Point mutations in a nanobody against a bacterial Uup C-terminal domain-containing protein

The starting design was a 114-residue nanobody (VHH), set against the helices of a bacterial ABC transporter Uup C-terminal domain-containing protein. All structures and binding outcomes here were computed, and none was measured.

The target sequence, possibly one domain of the protein: MEVMIMMSTDYVTTQLLQELSEAKTWPARYKQEIDRGSDLSHEIQEADKRIEELERRAKEAMKRLGCVSPETRSVYHGMADMLINWNDFKDSLG

The starting nanobody, numbered sequentially along its chain: QVQLVESGGGLVQAGGSLRLSCAASGSISDVNTMGWYRQAPGKQRELVAAIYSFGDTKYADSVKGRFTLSRDNAKNTVYLQMNSLKPEDTAVYYCNVNGFRSYWGQGTQVTVSS

Here is the predicted structure of the unmutated complex.
């Protein structure tokens, strides 16, 4: 097993899981800043694009990993929870 | 894109049971979760239960052990079995389909009398 293979499969999946987990926390941080009076319109628009890209990467990763892999379930749950948090946040803005 | 057909709400005595149904159709290939939220007057809407594509479920702490979410994959339908109902469960219940976008039903009233 070469380092390049690990970097292309396991590393990409590990990084993706970390990014999904981080993105799940964005709604709480943005809400805190909005409560402080910040105008985050631009940041939310950029975050929305980033969320869309993460979903796309997660779906591609799940296709590569296959439906029986434990990693596939982890990627799926990370993506789904990220989207729930983000969509709930956007709905709260009104 | 996604059409939701909800049913099953109503008035029930405390300790009673209701079963909610929600059928999803249309562009459902992007659906990641299906489930239920509820909103009581003057409160924020809250997640009650969600089921992921792999069948795993997630429940609000206030309903664990009393509510059961299940899915019929052939019909793209979720069922929320609500047992041991309490007056605190009184709310409008909304079916939710979450994927790239979030889709909501029109809501069904559940009223639990003491």
């Amino acid at each position: 097993m070469e380092v390049m293979i690990m970097m292309s499969t396991d590393y990409v999946t590990t990084q993706l899981l970390q990014e999904l987990s981080e993105a799940k926390t964005w709604p709480a941080r943005y809400k805190q800043e909005i409560d402080r009076g910040s105008d985050l319109s631009h940041e939310i628009q950029e975050a929305d694009k980033r969320i869309e890209e993460l979903e796309r990467r997660a779906k591609e990763a799940m296709k590569r990993l296959g439906c029986v892999s434990p990693e596939t379930r982890s990627v799926y749950h990370g993506m789904a929870d990220m989207l729930i948090n983000w969509n709930d946040f956007k709905d709260s803005l009104g | 894109q996604v059409q939701l057909v909800e049913s099953g709400g109503g008035l029930v005595q405390a300790g009673g049971s209701l079963r909610l149904s929600c059928a999803a159709s249309g562009s459902i290939s992007d659906v990641n979760t299906m489930g239920w939220y509820r909103q009581a007057p003057g409160k924020q809407r809250e997640l009650v239960a969600a089921i992921y594509s792999f069948g795993d479920t997630k429940y609000a702490d206030s309903v664990k052990g009393r509510f059961t979410l299940s899915r019929d994959n052939a019909k793209n339908t979720v069922y929320l079995q609500m047992n041991s109902l309490k007056p605190e469960d009184t709310a409008v219940y909304y079916c939710n389909v979450n994927g790239f976008r979030s889709y909501w039903g029109q809501g069904t009233q559940v009223t639990v009398s003491s």

The nanobody's CDR2 covered the target's Thr72 to Asp81 stretch, with Tyr52, Ser53 and Phe54 gathered around target Tyr76. From CDR1, Asn32 also met that tyrosine, while Asp30 formed a salt bridge with target Lys59. CDR3 reached target Glu52, Glu55, Ile84 and Asn87, and framework Tyr37 hydrogen-bonded to target Asp88. Each trial made one mutation in the current lead, the best design up to that point, and was compared with it.

Trial 1. Phe54→Met replaced a CDR2 ring that rested against target Thr72, Arg73 and Tyr76. With methionine included, the binder was predicted to underperform the current lead, at this stage the starting design. No reliable pose emerged. Methionine is hydrophobic too, but its flexible chain may be a poor substitute for a flat ring beside arginine and tyrosine.

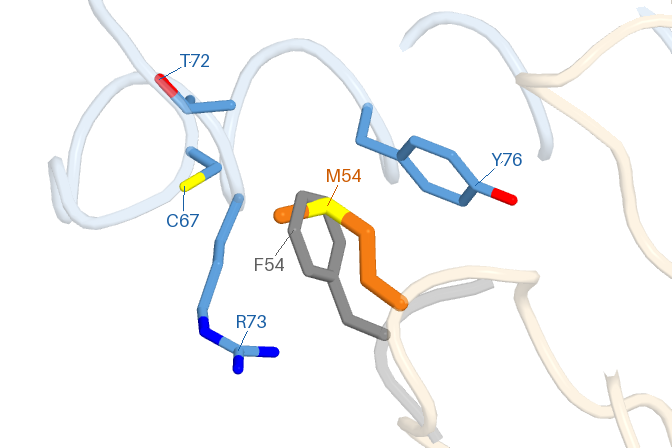
Phe54→Met near target Cys67, Thr72, Arg73 and Tyr76, with the old side chain in gray, the new one in orange and target residues in blue. Each close-up shows one of several predicted models, with close polar atoms joined by dashes; a bond that most other predictions lack is treated as absent in the text.

Trial 2. Thr33→His enlarged a CDR1 residue that only grazed target Tyr76, Ala80 and Ile84. With this mutation introduced, predicted affinity fell sharply. The variant could not be placed with confidence, but a ring may simply have been too bulky for the space beside the helix.

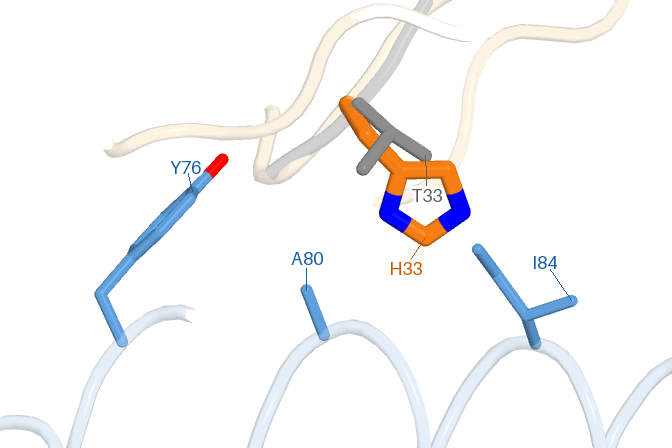
Thr33→His, overlaid on the earlier design's pose, with target Tyr76, Ala80 and Ile84.

Trial 3. Ser102→Lys put a long, positive side chain in CDR3, where serine lay against target Asn87. Carrying lysine, the binder was expected to lose much of its affinity. Its pose was uncertain. Although target Asp88 and Asp91 were nearby, an opposite charge needs room and a suitable angle to pair, and lysine may have had neither.

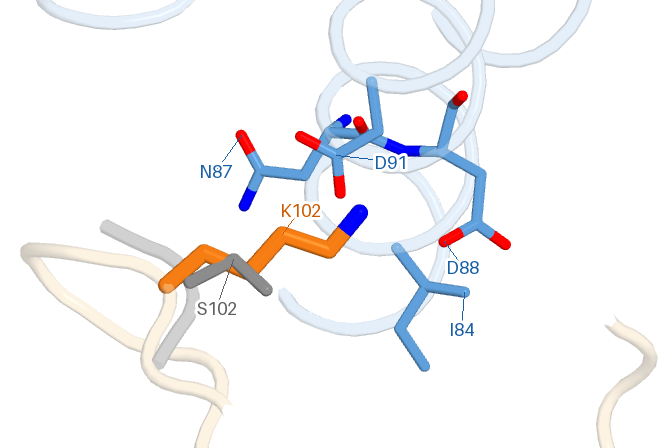
Ser102→Lys, overlaid on the earlier design's pose, with target Ile84, Asn87, Asp88 and Asp91.

Trial 4. Tyr52→Gln changed a CDR2 residue that packed against target Tyr76, His77 and Ala80 and hydrogen-bonded to Asp81. The prediction was a far looser binder than the current lead, with no dependable pose. Glutamine can form hydrogen bonds, but probably could not replace the ring's broad contact with the helix.

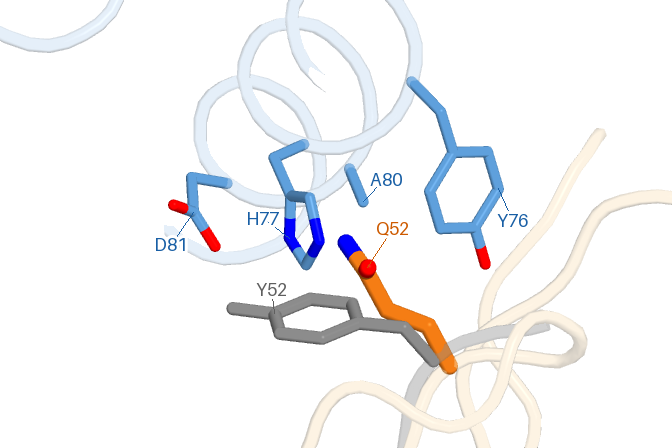
Tyr52→Gln, overlaid on the earlier design's pose, with target Tyr76, His77, Ala80 and Asp81.

Trial 5. Thr33→Ser removed a methyl group from the CDR1 residue lying lightly against target Tyr76, Ala80 and Ile84. This variant was predicted to be less able to bind, and its placement was unresolved. Since both a larger and a smaller residue fared worse, threonine's compact, branched shape may have mattered.

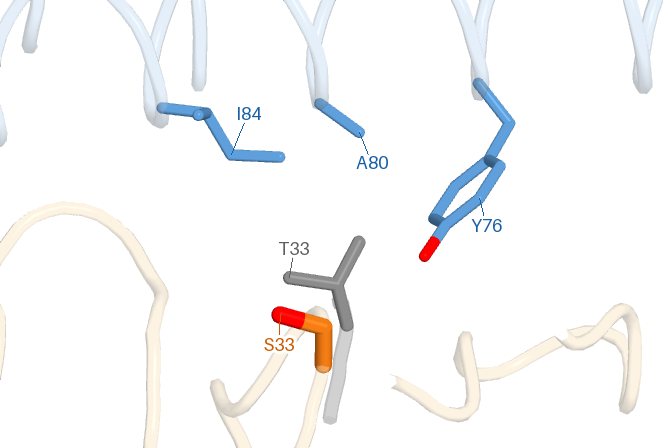
Thr33→Ser beside target Tyr76, Ala80 and Ile84.

Trial 6. Thr57→Ile made a CDR2 position more hydrophobic, where threonine had no consistent contact with the target. Once isoleucine was introduced, the modelled binder became much weaker and lacked a trustworthy pose. The contacts did not explain this, though an indirect effect on the loop was possible.

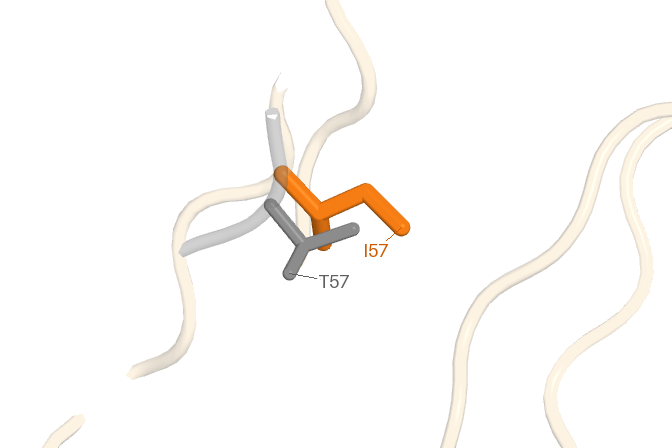
Thr57→Ile, with no target residue close enough to be drawn.

Trial 7. Ser53→Ile altered a CDR2 residue that packed against target Tyr76 and hydrogen-bonded to it through both backbone and side chain. With isoleucine included, the binder was predicted to outbind the current lead. The backbone bond and packing remained, while the side-chain bond disappeared, as did binder Phe54's contact with target Thr72. A hydrophobic surface beside the tyrosine ring was probably worth more than serine's hydroxyl. This variant became the current lead.

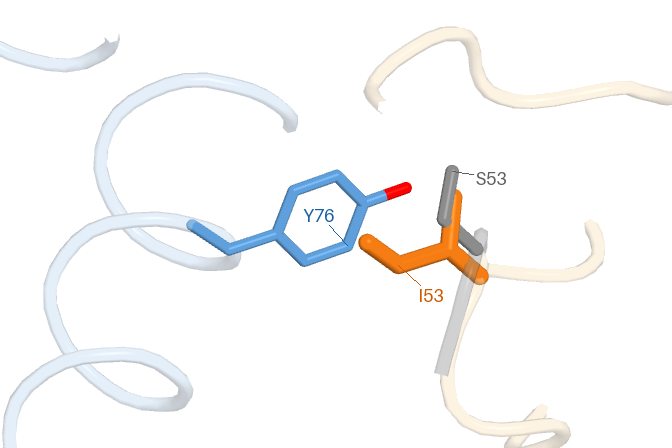
Ser53→Ile beside target Tyr76.

Trial 8. Thr33→Ser was tried again, now alongside Ile53, in a lead whose Thr33 hydrogen-bonded to target Tyr76. With serine introduced, computed affinity dropped steeply, and no convincing pose was found. Serine also has a hydroxyl, so threonine's methyl may have helped orient the bond or fill the space around it.

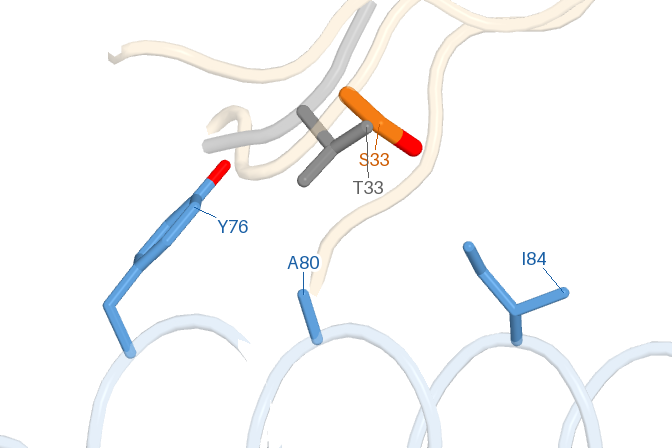
Thr33→Ser in the Ile53 design, with target Tyr76, Ala80 and Ile84.

Trial 9. Asn98→Gly removed a CDR3 side chain that lay against target Ile84 and hydrogen-bonded to Asn87. Given glycine here, the binder was expected to suffer a large loss of affinity. Its position on the target was unclear. Losing the amide presumably sacrificed both interactions, and glycine may also have loosened the loop.

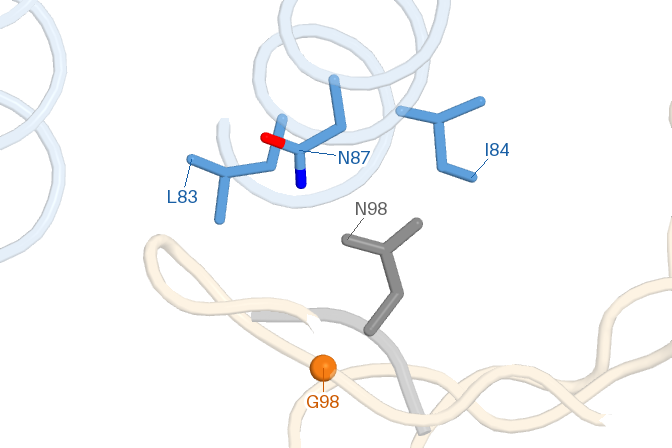
Asn98→Gly near target Leu83, Ile84 and Asn87.

Trial 10. Tyr52→Val shortened the CDR2 residue that spanned target Tyr76, His77 and Ala80 and bonded to Asp81. The predicted result was far looser binding than the current lead's, again without a reliable pose. Neither polar glutamine nor hydrophobic valine had stood in for tyrosine, suggesting that the site favored a ring and a far-reaching hydroxyl together.

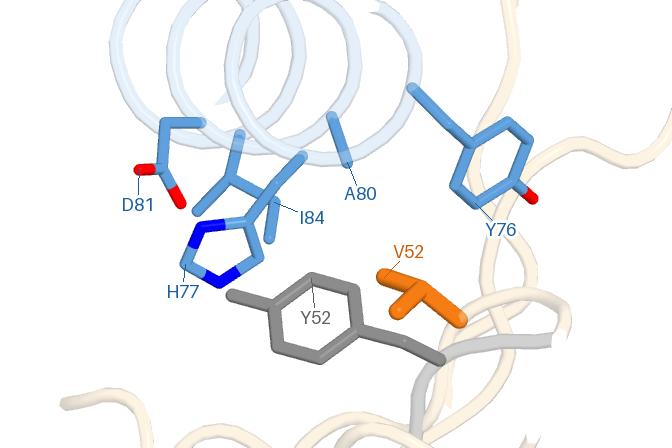
Tyr52→Val with target Tyr76, His77, Ala80, Asp81 and Ile84.

Trial 11. Asn32→Asp added a negative charge in CDR1, where the current lead's asparagine only brushed target Tyr76. The variant was predicted to be about as able to bind as before. Aspartate formed a salt bridge with target Lys59 but also sat near the negative Glu55, so attraction and repulsion may have cancelled. The mutation was not kept.

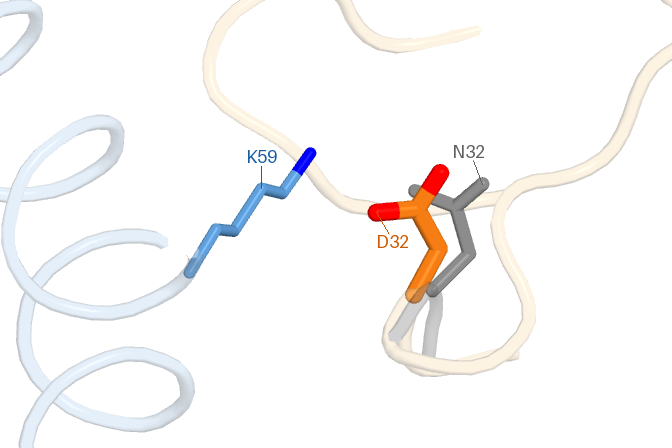
Asn32→Asp near target Lys59.

Trial 12. Gly99→Val added a branched side chain to a CDR3 residue whose backbone hydrogen-bonded to target Asn87. Once valine was in place, the binder became much weaker in the prediction, and no pose could be trusted. The side chain may have crowded the helix or forced the backbone out of a shape that glycine adopts easily.

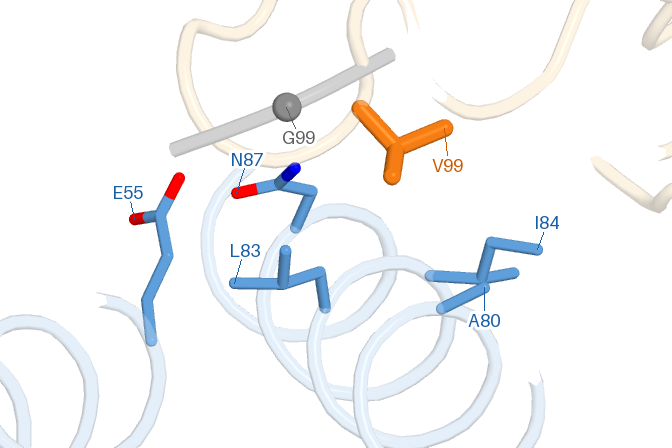
Gly99→Val among target Glu55, Ala80, Leu83, Ile84 and Asn87.

Trial 13. Phe100→Trp enlarged a CDR3 ring that lay against target Asp48, Ile51 and Glu52, while the residue's backbone bonded to Glu55. With tryptophan included, the binder was predicted to fall far short of the current lead. The new ring touched target Ile51, Glu52, Glu55 and Leu83, but the Asp48 contact and backbone bond were gone. Elsewhere, binder Asn32 gained packing with target Tyr76, and binder Trp104 bonded to target Asp91. The larger ring may have shifted the loop at a cost those gains could not repay.

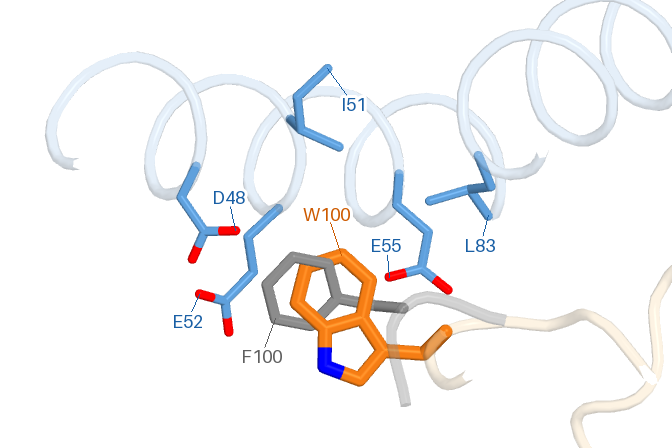
Phe100→Trp with target Asp48, Ile51, Glu52, Glu55 and Leu83.

Trial 14. Asn32→Gln lengthened by one carbon the CDR1 amide that skimmed target Tyr76. With glutamine introduced, predicted affinity rose. The new residue also hardly touched Tyr76, so the contacts offered no explanation. This variant, carrying both Gln32 and Ile53, became the current lead.

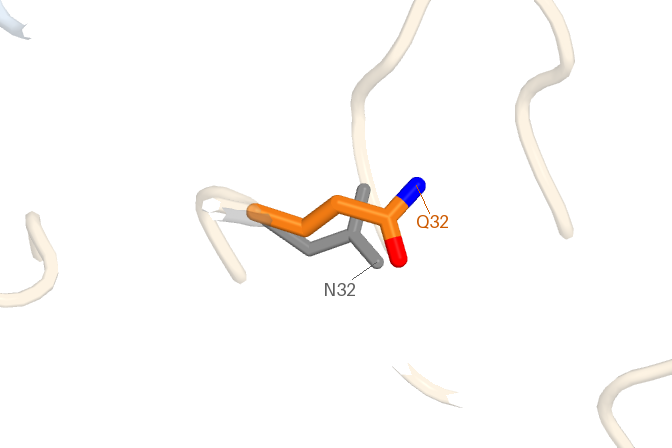
Asn32→Gln, with no target residue near enough to be shown.

Trial 15. Gly99→Ser placed a small polar side chain on the CDR3 residue whose backbone bonded to target Asn87. Carrying serine, the binder was expected to lose affinity. That bond survived, and binder Gln32 gained packing and a backbone bond with target Tyr76. However, binder Val31 lost target Lys59 and Met62, and binder Gln44 lost target Ser92. Together with the valine result, this suggested that even a small side chain here disturbed how the nanobody sat.

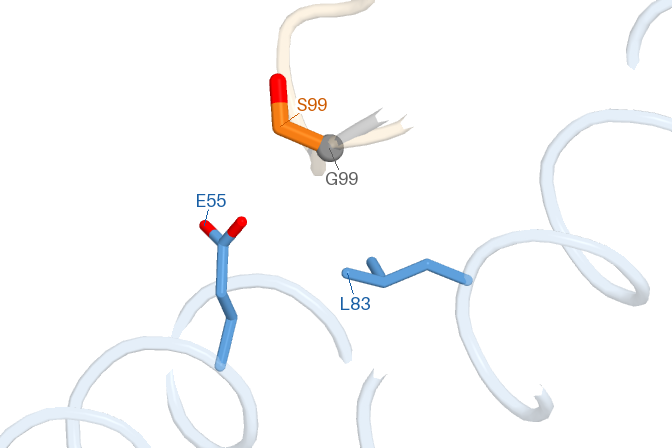
Gly99→Ser near target Glu55 and Leu83.

Trial 16. Asn98→Thr exchanged the CDR3 amide that met target Ile84 and Asn87 for a branched hydroxyl side chain. The prediction was looser binding than the current lead's. Threonine packed against target Leu83 instead, without the Asn87 bond. Binder Arg101 gained a salt bridge with target Glu52, while binder Val31 lost target Lys59 and Met62. As with glycine, the missing amide was a plausible cause.

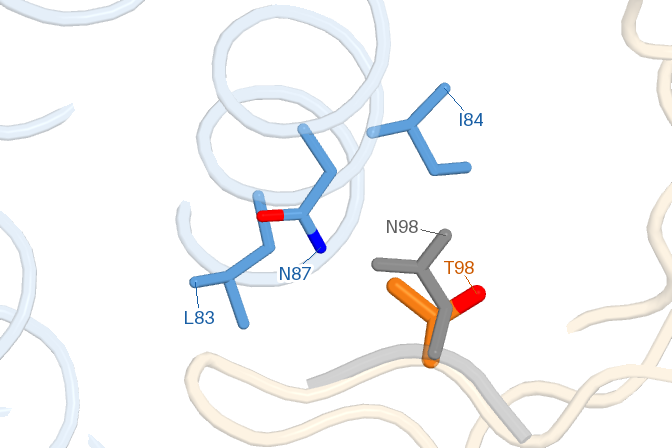
Asn98→Thr beside target Leu83, Ile84 and Asn87.

Trial 17. Gln32→Trp brought a large ring into CDR1, where glutamine made only glancing contact with target Tyr76. The variant was predicted to bind about as well as the current lead. Tryptophan packed against target Glu55, Lys59, Met62, Tyr76, Met79, Ala80 and Leu83, with a hydrogen bond to Glu55 and a backbone bond to Tyr76. Binder Asp30 gained a salt bridge with target Lys59, and binder Tyr52 gained packing with target Asp81. Yet binder Val31 lost target Lys59 and Met62, and binder Thr33 lost its bond to target Tyr76. The new contacts may merely have offset the displaced ones, and glutamine stayed.

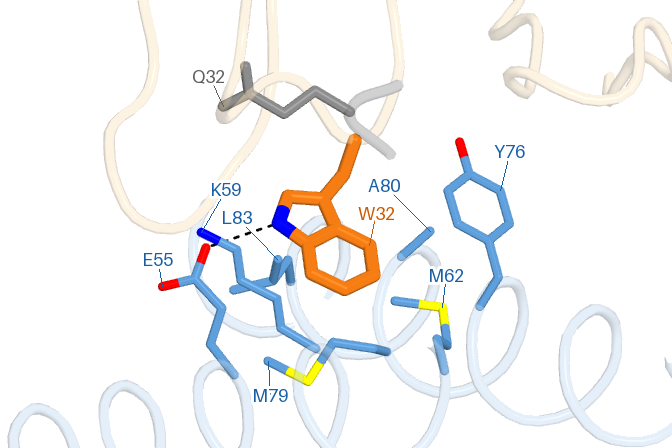
Gln32→Trp among target Glu55, Lys59, Met62, Tyr76, Met79, Ala80 and Leu83.

The best design overall came from trial 14 and carried Ser53→Ile and Asn32→Gln. It was predicted to bind far better than the starting design, with moderate confidence in the modelled interface.

Its sequence: QVQLVESGGGLVQAGGSLRLSCAASGSISDVQTMGWYRQAPGKQRELVAAIYIFGDTKYADSVKGRFTLSRDNAKNTVYLQMNSLKPEDTAVYYCNVNGFRSYWGQGTQVTVSS

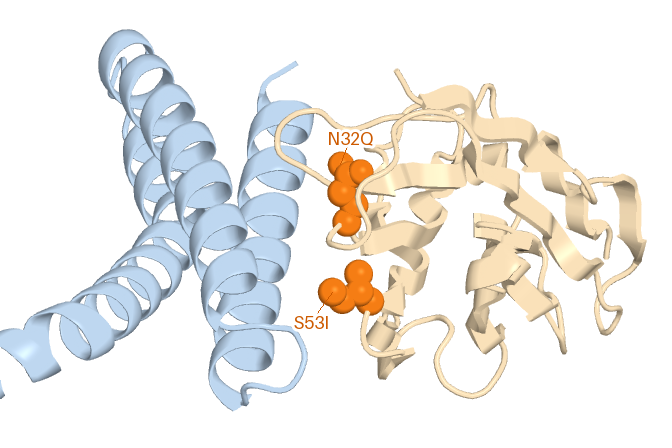
The whole final complex, with the target in pale blue, the binder in pale orange and the side chains that differ from the start as orange spheres.

The predictions favored a binder that surrounded target Tyr76 with aromatic rings at positions 52 and 54, hydrophobic isoleucine at 53 and hydrogen-bonding threonine at 33. Binder Tyr52 also reached target Asp81. In CDR3, they favored Asn98, Gly99 and small Ser102, all bonded to target Asn87, with Phe100 against target Asp48, Ile51 and Glu52. Position 32 was more tolerant, with glutamine preferred to asparagine for no evident reason.

Other modelled contacts were never tested by mutation: binder Val31 with target Lys59 and Met62, binder Asp56 with target Arg73 and His77, and framework Tyr37, Gln44 and Arg45 with target Asp88, Ser92 and Asp91, respectively.

The predictions argued against removing the CDR2 rings or the Asn98 amide, resizing Thr33, adding bulk at 99, 100 or 102, and putting isoleucine at 57. Extra contacts alone did not earn a better prediction, and the favored design kept its close fit around target Tyr76 and Asn87.